Client: The target is single-stranded DNA-binding protein from Catenibacterium: MYNQVFLVGRLAQMPDYEIINNYRKDALIHIMVYRPFDEVKGCRDYDLVPIILWRGLAEMINDTCHVGSVIAVKGRLNDLEDKPDYQGYRVMSVRAESFEVLDEKLKELQKPLTM

The starting minibinder is: SSSRTKGYLKLLAEVFENFGISDQQAKMLDKVLEVFQRLMDEKGLDIGELLSVTMIFTEDSLFAEFVFKDEDGEEREVEIEVDANGEVISESIS

A model of the two together, with the target as the first chain:
């Protein structure tokens, strides 16, 4: 079974290196991914999706992004083996394989900048 | 209609190719983007602001969800699922 996820969303935090495990230099970010329009009223209209990053990818995000940057992420949906369950749910994340910053490309798609 | 939609879809396709996808995944992606463009054309809609994209590949399908504001600022959702043969399993726009 293939396990591949592609997300486009907004960076909610810069990389946090201290969260994931003690013997790897993986980092954590969250991205805001908007929920479908017909979700229940009164709930947030977005999910905060946890993304686990290799050290090299985290450094690239530090160099190229800020909170609110629009990024595309390709990764896999994994559980976090070393995290306790929350109320019977496994802690899941997207393990990032690659990402791309879309801010400048999206601006090029919009109408003239002076408008 | 849909000059911005074409641009957004071209960008997404380029990003996906840069991520490295199989020939089968590329075919499913192309079909999803084709269906998205058709739905937008049929409704006379264009993208004003792309809010999010979720794509999930399984062994024999691609599910895609697009959330965006149209050019009038209304929030819209498009959901499309295709199988590995290029058959549309489901499509909706709201």
């Amino acid at each position: 079974m293939y396990n591949q996820v592609f997300l486009v969303g907004r960076l909610a935090q810069m990389p946090d290196y201290e969260i994931i495990n003690n013997y790897r230099k993986d980092a954590l970010i969250h991205i805001m991914v908007y929920r479908p329009f017909d979700e229940v009223k009164g709930c947030r209209d977005y999910d905060l999706v946890p993304i686990i990053l290799w050290r090299g990818l985290a450094e690239m995000i530090n160099d190229t992004c800020h909170v609110g940057s629009v990024i595309a992420v390709k990764g896999r949906l994994n559980d976090l083996e070393d995290k306790p369950d929350y109320q019977g749910y496994r802690v899941m994340s997207v393990r990032a394989e690659s990402f791309e910053v879309l801010d400048e490309k999206l601006k090029e798609l919009q109408k003239p900048l002076t408008m | 209609s849909s000059s911005r939609t074409k641009g957004y879809l071209k960008l997404l396709a380029e990003v996906f190719e840069n991520f490295g996808i199989s020939d089968q995944q590329a075919k499913m992606l192309d079909k999803v983007l084709e269906v998205f463009q058709r739905l937008m054309d049929e409704k006379g809609l264009d993208i004003g602001e792309l809010l999010s994209v979720t794509m999930i590949f399984t062994e024999d399908s691609l599910f895609a969800e697009f959330v965006f504001k149209d050019e009038d600022g209304e929030e819209r959702e498009v959901e499309i699922e295709v199988d590995a043969n290029g058959e549309v399993i489901s499509e909706s726009i709201s």

Consultant: Every structure and binding outcome here is computed, not measured.

Client: Would a binder mutant with L to I at position 11, F to Y at 16, F to A at 19 and F to Y at 57 be preferred over the start?

Consultant: No, the start is predicted to bind far better and remains the baseline. Its F19, in the first helix, lies against target F6, A72 to K74 and S98 to E100. Alanine probably leaves that patch uncovered, but the mutant has no reliable placement, and any of the mutations could contribute.

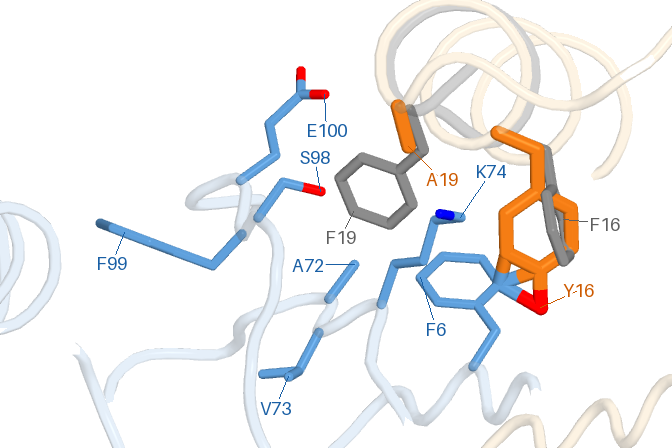
F to A at 19 and F to Y at 16 (old gray, new orange), with target residues including F6 and K74 (blue). Each close-up shows one of several predicted models, with close polar atoms joined by dashes; a bond that most other predictions lack is treated as absent in the text.

Client: How does L to M at position 11 with L to F at 12 stack up against the baseline?

Consultant: Behind it in predicted binding. M11 keeps leucine's contacts with the target helix at K105, L106 and L109, and position 12 still only grazes target V8. Binder N18 gains a hydrogen bond to target E100, while binder G20 loses one to target K74. Neither mutation is clearly responsible.

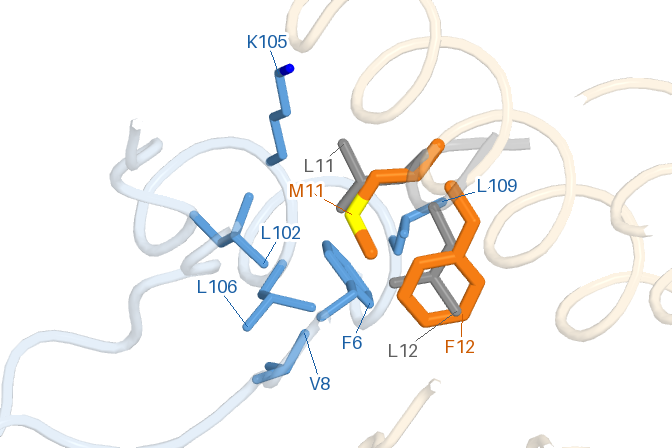
L to M at 11 and L to F at 12, with target V8, K105, L106 and L109.

Client: Judge L to V at position 12 alone: does binding drop?

Consultant: Yes, predicted binding drops sharply, with no dependable pose. Binder L12 only brushes target V8, so contacts don't explain this. Perhaps valine, a poorer helix former, unsettles the first helix.

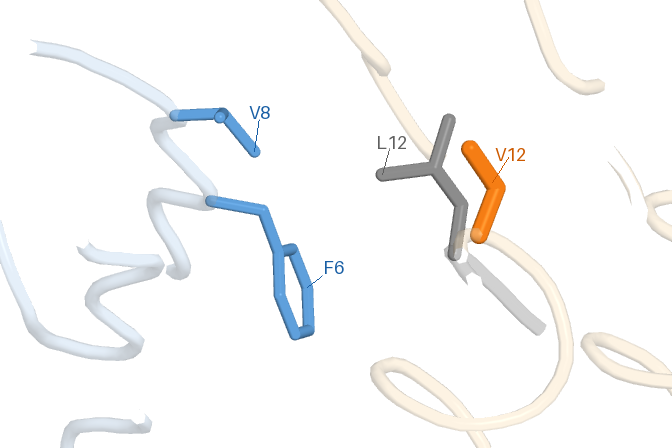
L to V at 12, with target F6 and V8.

Client: Would V to N at position 67 be preferred?

Consultant: Yes, it is predicted to bind better and becomes the baseline. Both side chains rest on target Y34 from the binder's second strand, so the contacts offer no clear reason. An amide may suit the polar backbone of that target loop.

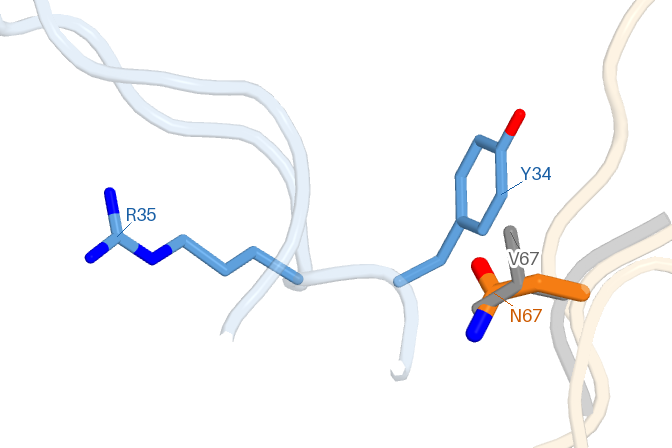
V to N at 67, with target Y34 and R35.

Client: How does a mutant with G to A at position 7, L to E at 11, F to L at 19 and E to K at 77 compare?

Consultant: Far behind in the prediction, with no convincing pose. Binder L11 meets target K105, L106 and L109, and a charge beside those leucines may be costly, though that mutation isn't isolated.

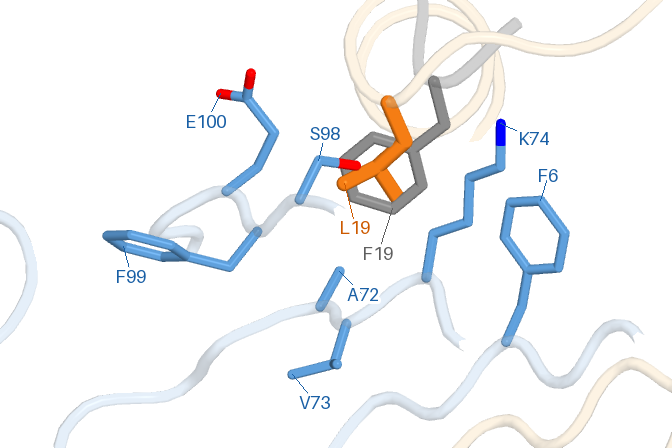
F to L at 19, with target F6, A72, K74 and F99.

Client: Does binding drop with G to P at position 7, L to F at 51, I to V at 56 and F to Y at 57?

Consultant: Yes, steeply in the model, and the placement becomes uncertain. In the baseline's first strand, L51 and F57 make backbone hydrogen bonds to target R10 and Q4. The mutations could disturb that strand, or proline could distort the first helix.

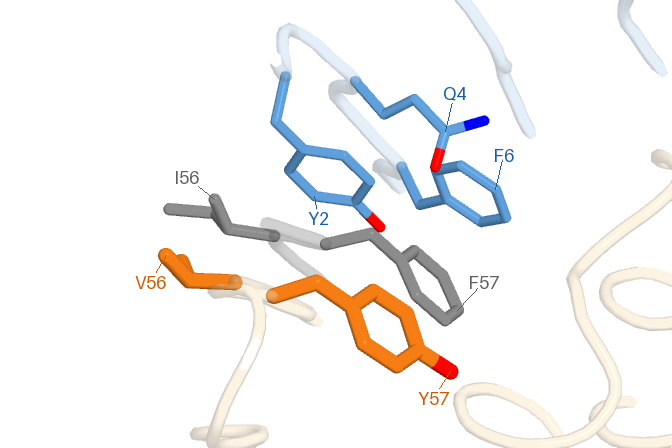
F to Y at 57 and I to V at 56, with target Y2, Q4 and F6.

Client: Would E to R at both positions 65 and 75 be preferred?

Consultant: Yes, modelled binding improves, and both carry forward. On the binder's third strand, E75 sits near the like-charged target D45; R75 forms a salt bridge with it and lies against target Y34 and F37. Binder R65 settles against target P36, although binder S52 loses its packing on target Y34. Turning repulsion into attraction plausibly helps, but the credit belongs to the pair.

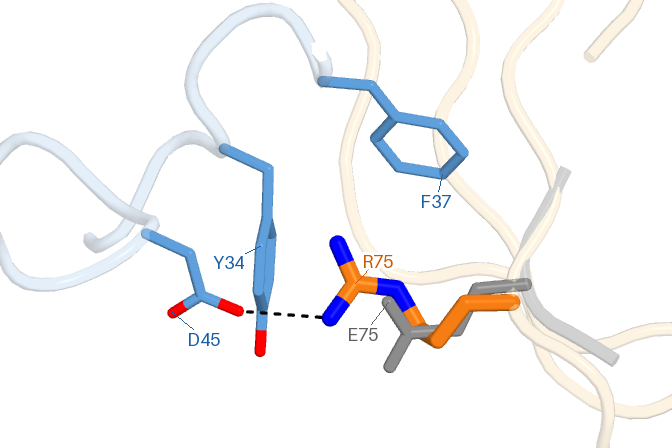
E to R at 75, with target Y34, F37 and D45.

Client: Where does a mutant with Y to F at position 8, L to I at 11, I to V at 21 and L to F at 51 stand?

Consultant: Behind the baseline, as computed. Without its hydroxyl, binder F8 loses a hydrogen bond to target Q110, and it only skims target L106 and L109. The shorter binder V21 lets go of target F6, and binder F51 loses the backbone bond to target R10. Position 11 keeps its partners. The losses probably add up.

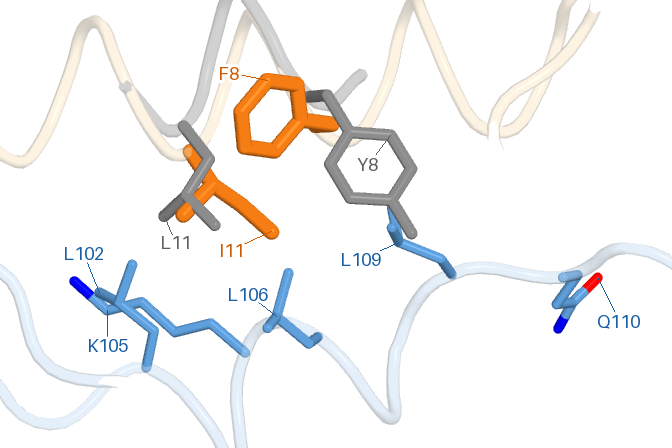
L to I at 11 and Y to F at 8, with target L106, L109 and Q110.

Client: Judge G to A at position 7: does binding drop?

Consultant: No, predicted binding holds about steady, and the baseline stays. Either residue hardly reaches target L109, and binder L11 loses its contact with target L106 at little apparent cost.

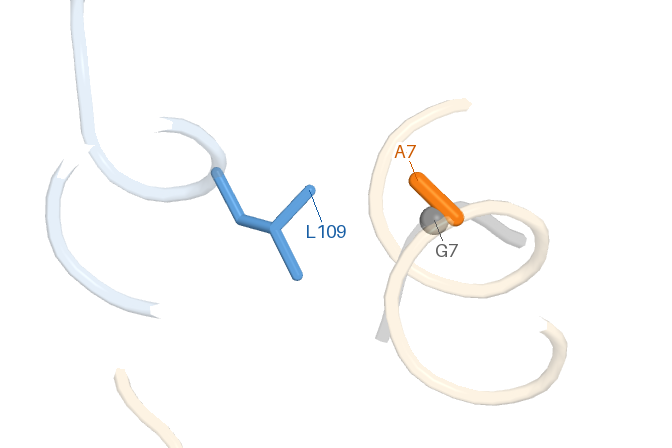
G to A at 7, with target L109.

Client: Would L to Y at position 11, N to R at 18, F to L at 19 and E to T at 77 be preferred?

Consultant: Yes, this mutant is expected to bind better and becomes the baseline. The larger binder Y11 adds target L102 to its helix contacts. Binder R18 forms a salt bridge with target E100, where asparagine has no steady partner. Binder L19 covers much of phenylalanine's patch, its backbone bond moving from target K74 to S98. Binder T77 keeps target P36 but gives up F37. The added packing and charge pairing may explain the gain, though no mutation is isolated.

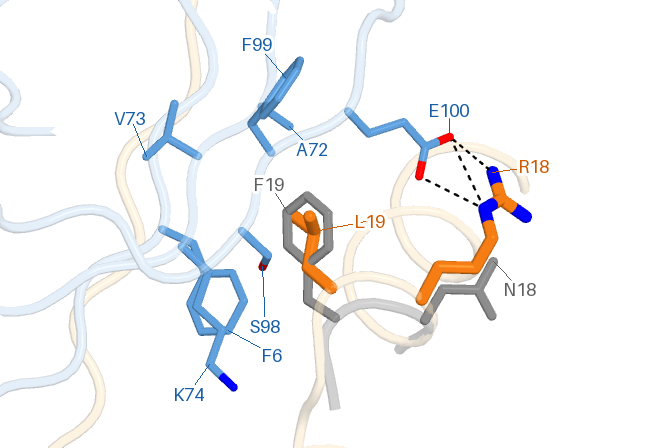
F to L at 19 and N to R at 18, with target F6, K74, S98 and E100.

Client: How does G to A at position 7 with M to L at 55 stack up?

Consultant: Roughly level in the prediction, so neither is kept. Binder A7 stays marginal, while L55, like methionine, pairs with the backbone of target F6 and packs against that residue. Either hydrophobic side chain seems adequate.

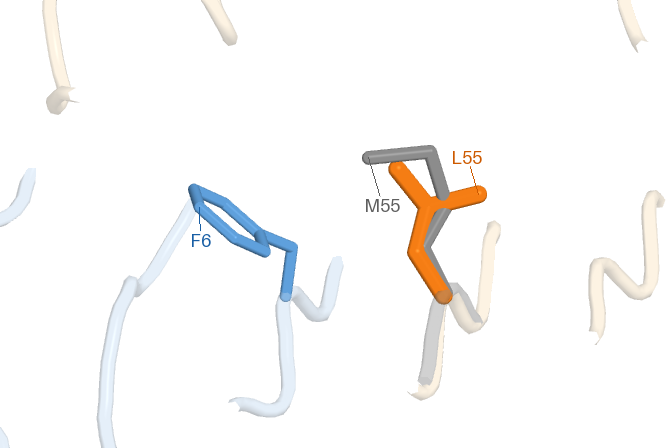
M to L at 55, with target F6.

Client: Does binding fall with G to N at position 48?

Consultant: Yes, predicted binding falls a long way, leaving no trustworthy pose. Binder G48, in the first strand, scarcely meets target Q110, so lost contacts don't explain it. The site may need glycine's small size or backbone freedom.

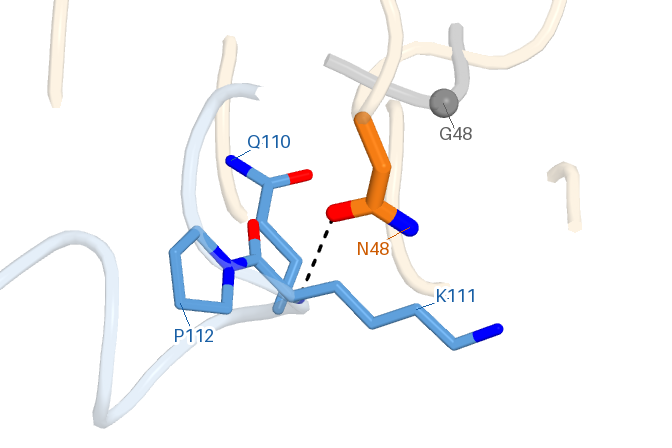
G to N at 48, with target Q110, K111 and P112.

Client: Would G to F at position 7, L to M at 12, F to W at 16 and L to Y at 19 be preferred?

Consultant: No, the baseline is predicted to bind far better, and the mutant can't be placed reliably. Binder F16 rests on target F6 and V8, and binder L19 also meets F6. Larger rings may overcrowd this face of the helix, though the cause is unresolved.

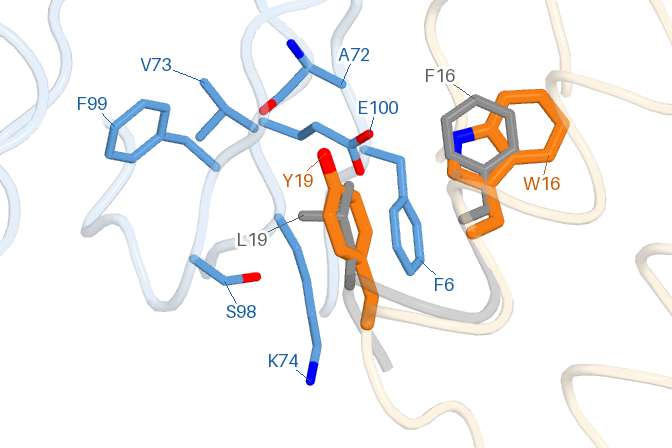
L to Y at 19 and F to W at 16, with target F6, A72, K74 and F99.

Client: How does V to H at position 15 with L to W at 50 compare?

Consultant: Far behind in modelled binding, without a settled pose. Binder V15 fits against target E100 and L102, while binder L50 lightly touches target R10 and L106. Polar histidine or bulky tryptophan may fit poorly there.

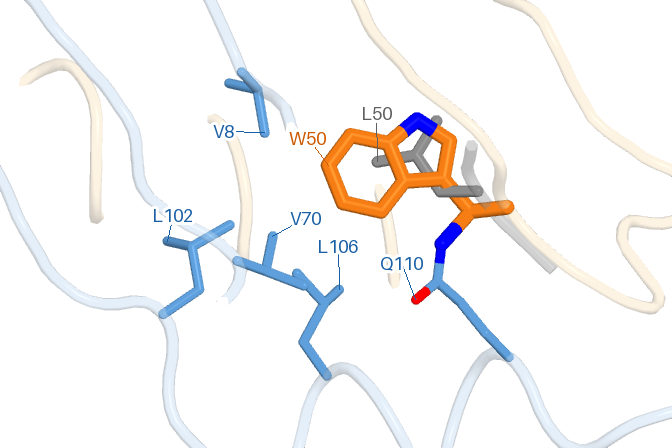
L to W at 50, with target V8, V70, L102 and L106.

Client: Judge Y to I at position 11, S to F at 52, F to I at 57 and E to Y at 59: does binding drop?

Consultant: Yes, the predicted drop is large, and no clear pose emerges. Binder S52 tucks against target V33 and Y34, hydrogen bonding to the latter's backbone, which a phenylalanine side chain cannot do. Removing the rings that meet target L102 and F6 may also hurt.

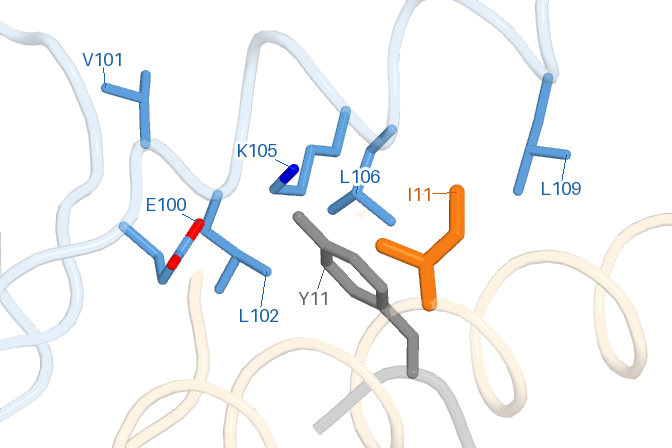
Y to I at 11, with target L102, K105, L106 and L109.

Client: Would E to K at position 59 be preferred?

Consultant: No, neither version is predicted to bind better, so glutamate stays. This binder loop residue grazes target M1 and Y2, and lysine grazes only Y2, suggesting that charge matters little here.

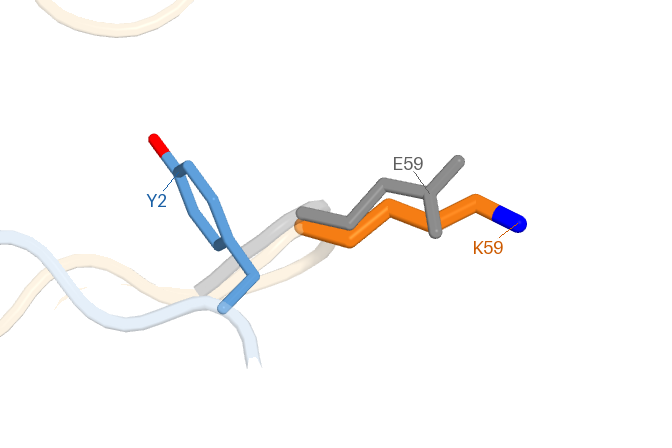
E to K at 59, with target Y2.

Client: How does D to E at position 23 with R to M at 75 stack up?

Consultant: About level in the model, so the baseline stands. Position 23, in the second helix, has no lasting target contact either way. Binder M75 trades target Y34, F37 and the D45 salt bridge for packing against target R44. Removing glutamate's repulsion may therefore matter more than making the bridge.

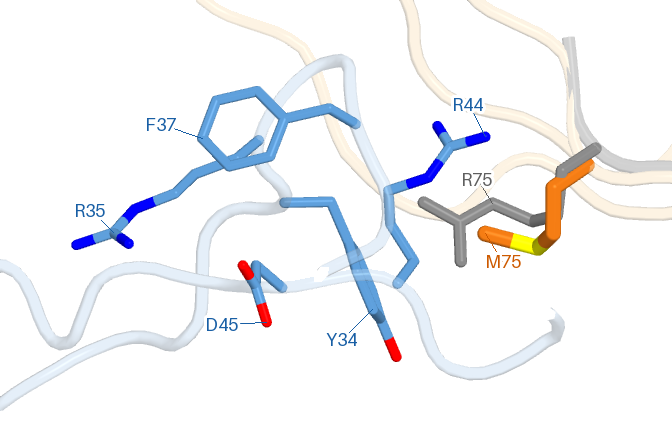
R to M at 75, with target Y34, F37, R44 and D45.

Client: Which design is best overall?

Consultant: The one carrying Y11, R18, L19, R65, N67, R75 and T77. It has a confidently modelled interface and is predicted to bind far better than the start: SSSRTKGYLKYLAEVFERLGISDQQAKMLDKVLEVFQRLMDEKGLDIGELLSVTMIFTEDSLFARFNFKDEDGERRTVEIEVDANGEVISESIS

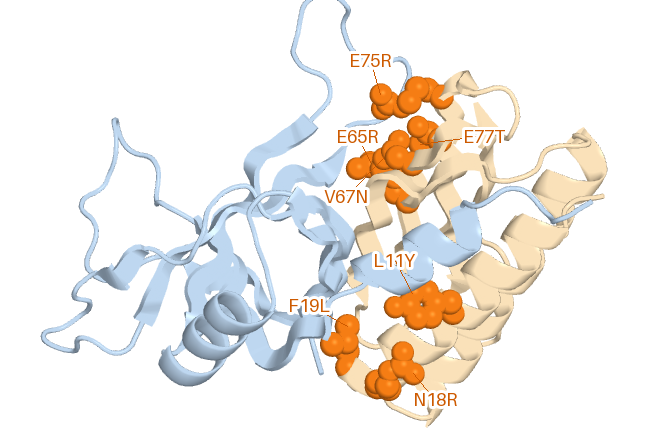
The final complex, with the target pale blue, the binder pale orange and side chains that differ from the start as orange spheres.

Client: What does this target want from a binder?

Consultant: The predictions favor a strand whose V53, M55 and F57 pair with the backbone of target V8, F6 and Q4, with leucine also tolerated at 55. Beside it, they favor a hydrophobic helix face: binder Y8, Y11 and V15 against the target's helical leucines, and binder F16 and L19 around target F6, joined by I21 from the loop.

Around this core, they favor complementary polar groups: binder R18 opposite target E100, binder E49 opposite target R10, and binder S52 and N67 hydrogen bonding to the backbone of target Y34. Binder R65 and T77 meet target P36, and either arginine or methionine appears to suit position 75.

They argue for keeping binder L12 and G48, despite their slight contacts. Less certainly, since those mutations come in groups, they discourage glutamate at binder positions 11 and 75, alanine at 19, proline in the first helix, and extra bulk at 15, 16, 50 or 52.